An arginine on a loop of the bacterial toxin HicA sits at the center of the site considered here, where both chains of an antibody Fv meet it. None of these antibodies has been made or assayed; their structures and binding effects are all computed.

Target sequence: MGKKEKILEQARRNPQGLSFDDFESLLLLCRWELKRQRGSHRFWYSPNKYRISIQPMKDGKAKAYQVKQFLETYDRENG

Starting antibody: VH: QVQLQQSGAELVRPGTSVKVSCKASGYTFTRYSMEWIKQRPGQGLEWIGVISPNDGSANYNEKFRVKATLTADKSSSTAYMQLSSLTSDDSAVYFCARSWLDYWGQGTLVTVSA VL: DIVMTQAAPSVPVTPGESVSISCRSSKSFVEEDGKALLFWFLQRPGQSPQVLIYRASTRYSGVPDRFSGSGSGTAFTLRISRVEAEDVGVYYCMQGVEDPYTFGSGTRLEIK

Structure prediction before any mutation:
């Protein structure tokens, strides 16, 4: 199981526990593009040009609903 | 303009290691992952793996998981691929390419010769 | 691993005519808006591959409109109309749906 698959499995099982850094590494390994950053908001585009806006929580974790948004888009494009 | 400049050709002996570099310019290095691709003479293209430049996380083709190690240095905008325990089967041209494969390095010829 | 098959290793063509290059996958791809993450590349002699088509049918910026991609499911085609001498090289299809990314074996375009 490669690094991408490990992070993806973690995101599916416990999106609340995913670190923001691991979330952004997952996006890169899935070939999403960080297009723009405004303040704490980071705008990522999927291979099919769907955009999500993400930002870290104060404790350095990803926001669970944003991880779920990514997963829905990822599954639609790659499933 | 986006450029990926790879290190020069390598002539090496079996059982040794080699490290190929890929210096990126013309875009923000940390916004795209980097792919590595192998091409043997008269043969097609094989995907080796992809690296996230942010933290060095990498995903490998299982065929290459022991052979290849991908790293990245954010401060120099350079990706690296190290090939270990070289054999004649490793003689090939190796390319780096930015995610979405829209820009490719010029290729690095690695020749493994006794 | 998904196997990508280009059945023809070479295709001869007379300049000014059209040619089609076929690619088949061992797995049917999920299609966002009807377009699979299927790529076509050209590698001219002595050069790196260059992308022509992504998402099965979308031309990359700067690619002439005489190159077109089509297909869905497991069968994909690159069509080159009005072939020119500069089109000589090896054409590869690639799936970008899952790791490992996999390429077809290549189809060499040769001018008669």

Antibody residues carry HC for the heavy chain or LC for the light chain, numbered sequentially along each. Unprefixed residues, such as that arginine, R31, belong to the target. Each mutant is built on the template, the best design so far.

## Mutant 1

HC Y32 rests against E33 and hydrogen bonds to it, while LC D99 forms salt bridges with K4 and R31, close to the like-charged E5. Does HC Y32I with LC D99E help or hurt?

Prediction: It hurts badly, and no reliable complex emerges. The longer glutamate may misplace its charge between K4 and R31, but either mutation could be responsible.

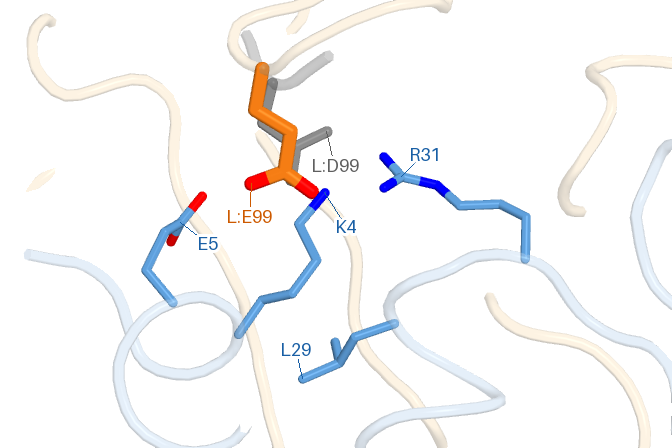
LC D99E is overlaid on the template's pose near K4, E5 and R31, with the old side chain gray, the new one orange and target residues blue. Dashes in these pictures mark polar contacts in a single prediction; the discussion ignores those that don't recur across predictions.

## Mutant 2

LC R55, in CDR-L2, lies against N48 and hydrogen bonds to it. What happens to binding if we go with LC R55S?

Prediction: It improves, and this mutant becomes the template. Serine keeps a hydrogen bond to N48. The backbone of LC K35 now bonds to N48 too, and LC Y54 meets K49, although LC E32 loses contact with N48. A smaller polar side chain probably lets this target loop settle closer.

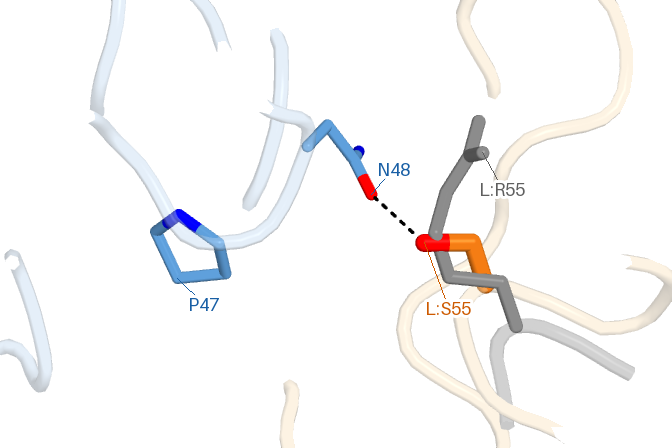
LC R55S is shown beside P47 and N48.

## Mutant 3

HC E35, in CDR-H1, forms a salt bridge with R31. Is binding better after HC E35M, or not?

Prediction: Not. It's far worse, with no dependable binding position. Methionine has similar reach but no charge, so R31 probably loses a partner that offsets the cost of enclosing it.

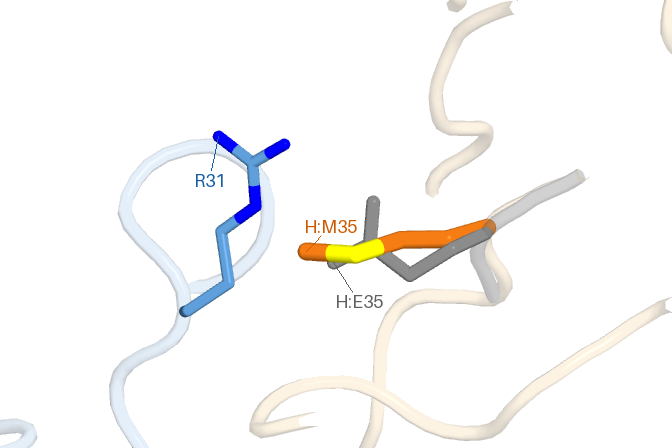
HC E35M is overlaid on the template's pose beside R31.

## Mutant 4

LC E32 touches and hydrogen bonds to Y50 and pairs with R76; LC D99 pairs with K4 and R31. Does LC E32M with LC D99Q help or hurt?

Prediction: It hurts greatly, leaving the antibody's placement uncertain. Both mutations remove acids that face basic target residues, a plausible cause, though their effects cannot be separated.

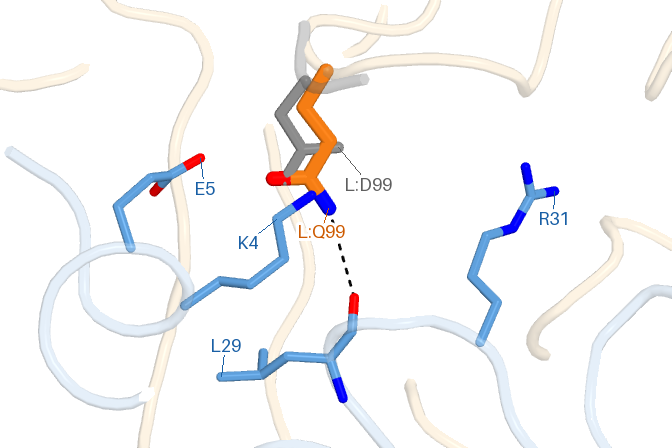
LC D99Q is shown with K4, E5 and R31.

## Mutant 5

HC S99, in CDR-H3, sits against R31. What happens to binding with HC S99W?

Prediction: It gets much weaker, and no convincing arrangement is found. R31 is already surrounded by antibody side chains, so an indole ring probably has no room.

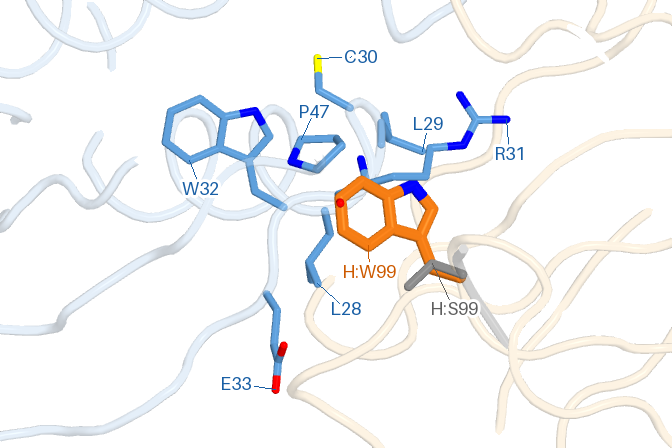
HC S99W is overlaid on the template's pose near R31, W32 and E33.

## Mutant 6

LC V30 touches G79 and LC V97 touches N78, each also making a hydrogen bond through its backbone. Is binding better after LC V30A with LC V97P, or not?

Prediction: Not. It's much worse, and the modelled complex is unreliable. Alanine offers less surface, while proline restricts the backbone and removes its amide hydrogen. Either could loosen the hold on the target's C-terminus.

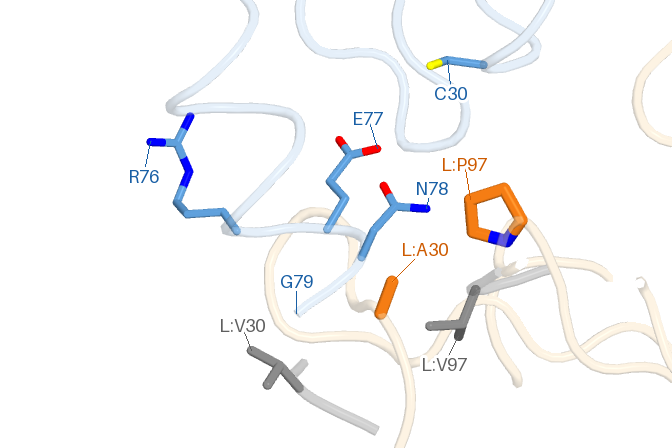
LC V30A and LC V97P are overlaid on the template's pose near N78 and G79.

## Mutant 7

LC L37 leans on E77, and LC S55 hydrogen bonds to N48. Does LC L37V with LC S55I help or hurt?

Prediction: It hurts severely, and the new contacts cannot be assigned. Valine may fall short of E77, and isoleucine has no hydroxyl to offer N48, but neither is tested alone.

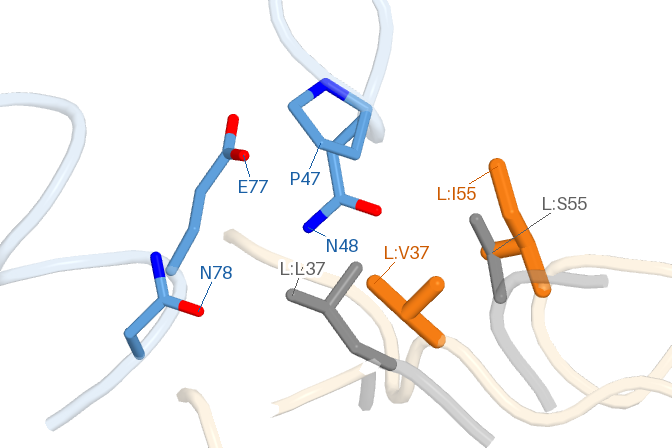
LC L37V and LC S55I are shown with P47, N48, E77 and N78.

## Mutant 8

HC Y32 touches and hydrogen bonds to E33, while LC S55 bonds to N48. What happens to binding if we combine HC Y32E and LC S55D?

Prediction: It gets far weaker, with no settled docking geometry. Repulsion between the new glutamate and E33 is plausible, though a charge beside N48 could also be costly.

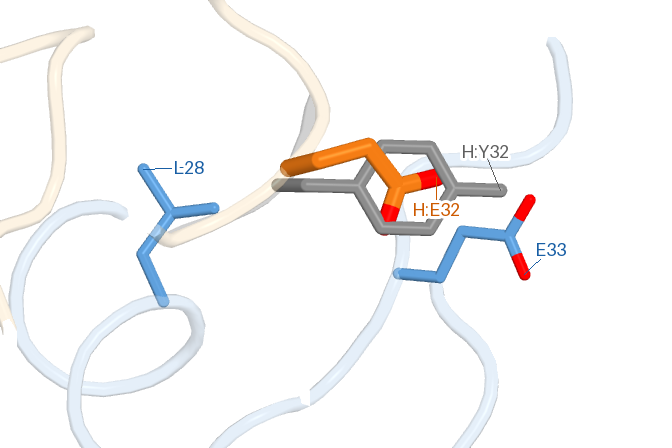
HC Y32E is overlaid on the template's pose near L28 and E33.

## Mutant 9

HC A58, in CDR-H2, only grazes K3 and L29. Is binding better after HC A58L, or not?

Prediction: Not. It's far worse. Leucine brushes the same residues plus K4, so the contacts do not explain the loss.

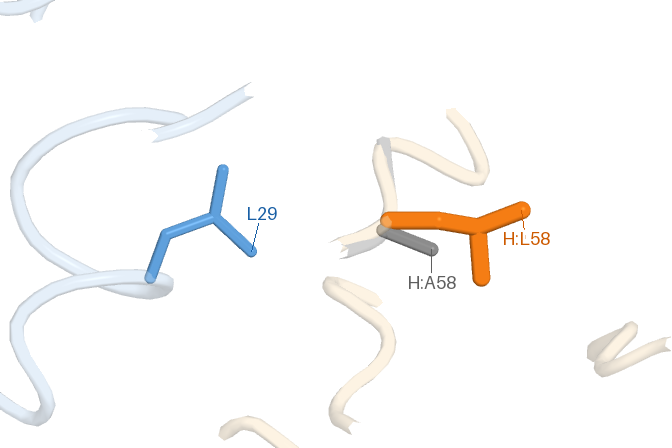
HC A58L is shown beside L29.

## Mutant 10

HC D55 hydrogen bonds to S25 but lies near another acid, D22. Does HC D55S help or hurt?

Prediction: Neither, so the template stays. Serine keeps the bond to S25 and removes the like-charge pairing, which suggests that this repulsion costs little.

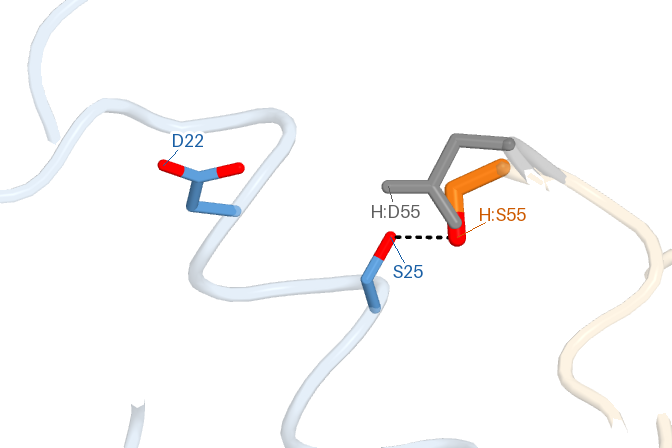
HC D55S is shown with D22 and S25.

## Mutant 11

HC S99 tucks its short side chain against R31. What happens to binding if we go with HC S99Q?

Prediction: It gets much weaker. Glutamine still touches R31 and adds hydrogen bonds to the backbone of R31 and W32. However, HC S33 loses its bond to L28, LC K35 loses its bond to N48, and LC Y54 leaves K49. The extra bulk seems to gain local bonds by prying apart the surrounding interface.

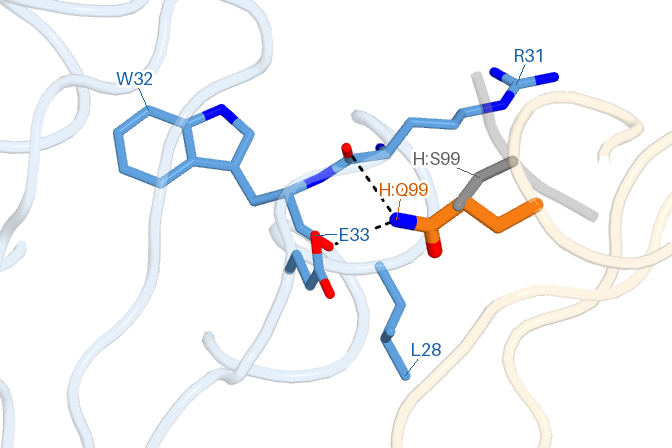
HC S99Q is shown with L28, R31, W32 and E33.

## Mutant 12

HC A58 skims K3 and L29. HC N59 touches G2 and K4, and hydrogen bonds to E5 and the backbone of K3 and K4. Is binding better after HC A58R with HC N59H, or not?

Prediction: Not. It's much worse, without a trustworthy complex. Histidine may fail to reproduce asparagine's hydrogen bonds, or the target's nearby lysines may repel arginine.

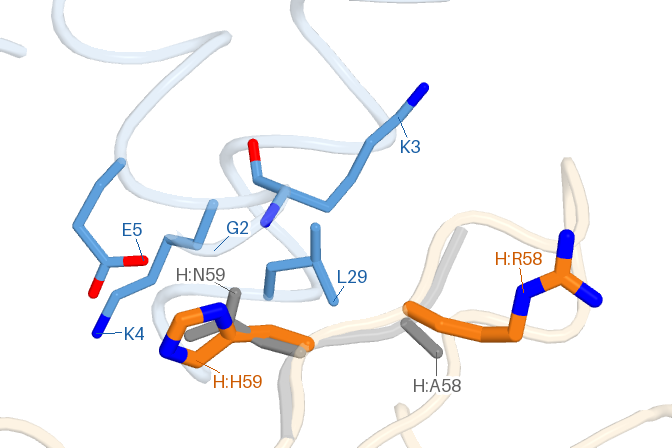
HC A58R and HC N59H are overlaid on the template's pose near G2, K3, K4 and E5.

## Mutant 13

HC Y32, in CDR-H1, lies against E33 and hydrogen bonds to it. Does HC Y32F help or hurt?

Prediction: Neither, and the mutation is not kept. Phenylalanine retains the contact without the hydrogen bond. Elsewhere, HC R31 gains a backbone bond with L34, and LC D33 a salt bridge with R76. The hydroxyl appears dispensable, or its loss is offset.

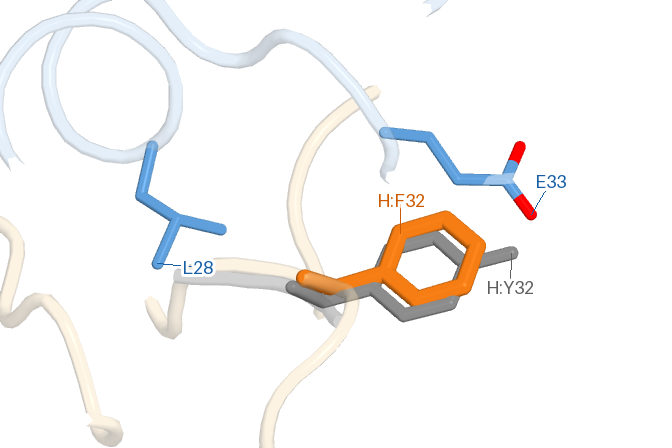
HC Y32F is shown with L28 and E33.

## Mutant 14

HC S99 contacts R31, while LC E32 touches and hydrogen bonds to Y50 and forms a salt bridge with R76. What happens to binding if we combine HC S99G and LC E32Y?

Prediction: It improves, and both mutations enter the template. Glycine scarcely contacts R31. Tyrosine lies against Y50 and R76 and hydrogen bonds to R76, while LC K35 now bonds to the backbone of N48 rather than through its own. Extra room around R31 or the ring's broader contact could explain the gain; neither is isolated.

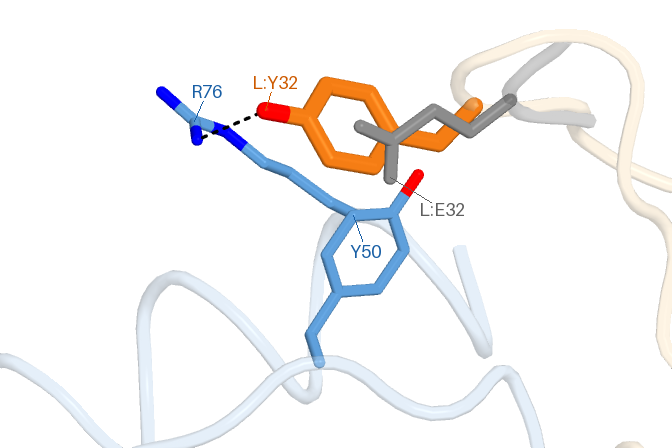
LC E32Y is shown with Y50 and R76.

## Mutant 15

LC Y54, a framework residue, rests on K49. Is binding better after LC Y54D, or not?

Prediction: Not. It's far worse. Aspartate hardly reaches K49 and forms no salt bridge. A broad ring against the lysine's hydrocarbon chain apparently matters more than an opposite charge.

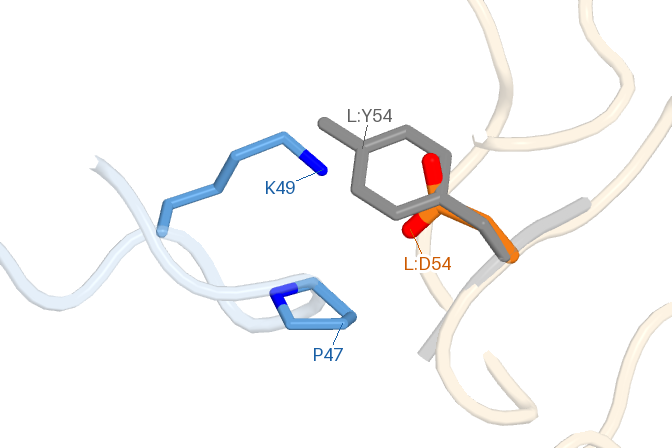
LC Y54D is shown with P47 and K49.

## Mutant 16

LC D99, in CDR-L3, bridges K4 and R31 despite the nearby E5. Does LC D99P help or hurt?

Prediction: It hurts badly, and no clear binding mode remains. Proline cannot form those salt bridges and may distort the loop. The glutamate and glutamine mutants also fit a need for aspartate, although each carries a second mutation.

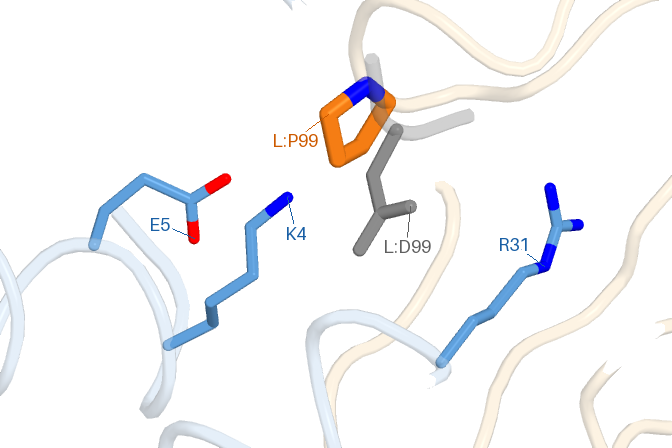
LC D99P is overlaid on the template's pose near K4, E5 and R31.

## Mutant 17

HC Y32 still touches and hydrogen bonds to E33. What happens to binding if we go with HC Y32S?

Prediction: It improves, giving a new template. Serine keeps contact with E33, which gains a salt bridge to HC R98, although LC Y32 loses its hydrogen bond to R76. Removing the ring probably gives HC R98 access to E33, something phenylalanine would not do.

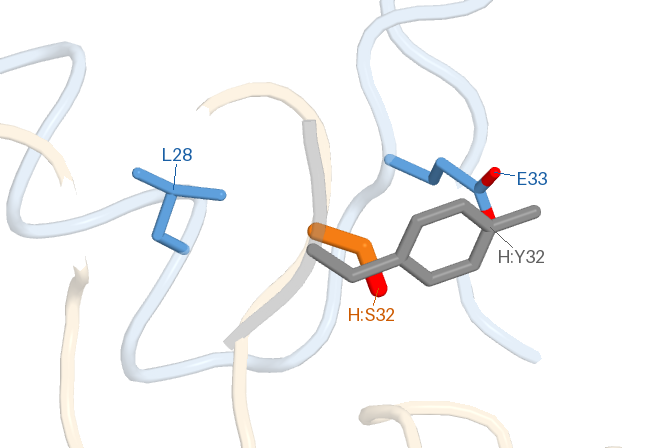
HC Y32S is shown with L28 and E33.

## The design and its target

The best design carries HC Y32S, HC S99G, LC E32Y and LC R55S, and is predicted to bind far better than the starting antibody, with a confidently modelled interface.

Its sequence: VH: QVQLQQSGAELVRPGTSVKVSCKASGYTFTRSSMEWIKQRPGQGLEWIGVISPNDGSANYNEKFRVKATLTADKSSSTAYMQLSSLTSDDSAVYFCARGWLDYWGQGTLVTVSA VL: DIVMTQAAPSVPVTPGESVSISCRSSKSFVEYDGKALLFWFLQRPGQSPQVLIYSASTRYSGVPDRFSGSGSGTAFTLRISRVEAEDVGVYYCMQGVEDPYTFGSGTRLEIK

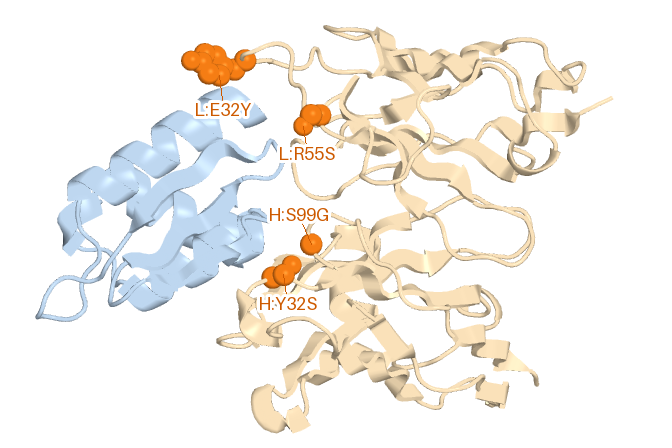
The whole final complex is shown with the target pale blue, the antibody pale orange and the side chains that differ from the start as orange spheres.

The predictions favor an acidic, uncrowded pocket for R31. HC E35 and LC D99 supply the charges, HC W100 and LC Y101 add aromatic contact and hydrogen bonds, and HC position 99 stays small.

Around that pocket, they favor serine at LC position 55 for N48, tyrosine at LC position 54 against K49, and serine at HC position 32, with HC R98 pairing with E33. Tyrosine at LC position 32 fits against Y50 and R76, though it is assessed only alongside HC S99G. HC N59 holds the target's N-terminus, and LC V30, LC L37 and LC V97 hold its C-terminus; the case for keeping these rests on double mutants.

The changes to avoid, by these predictions, are added bulk at HC positions 58 and 99, loss of either acid beside R31, and trading the ring against K49 for a short acid.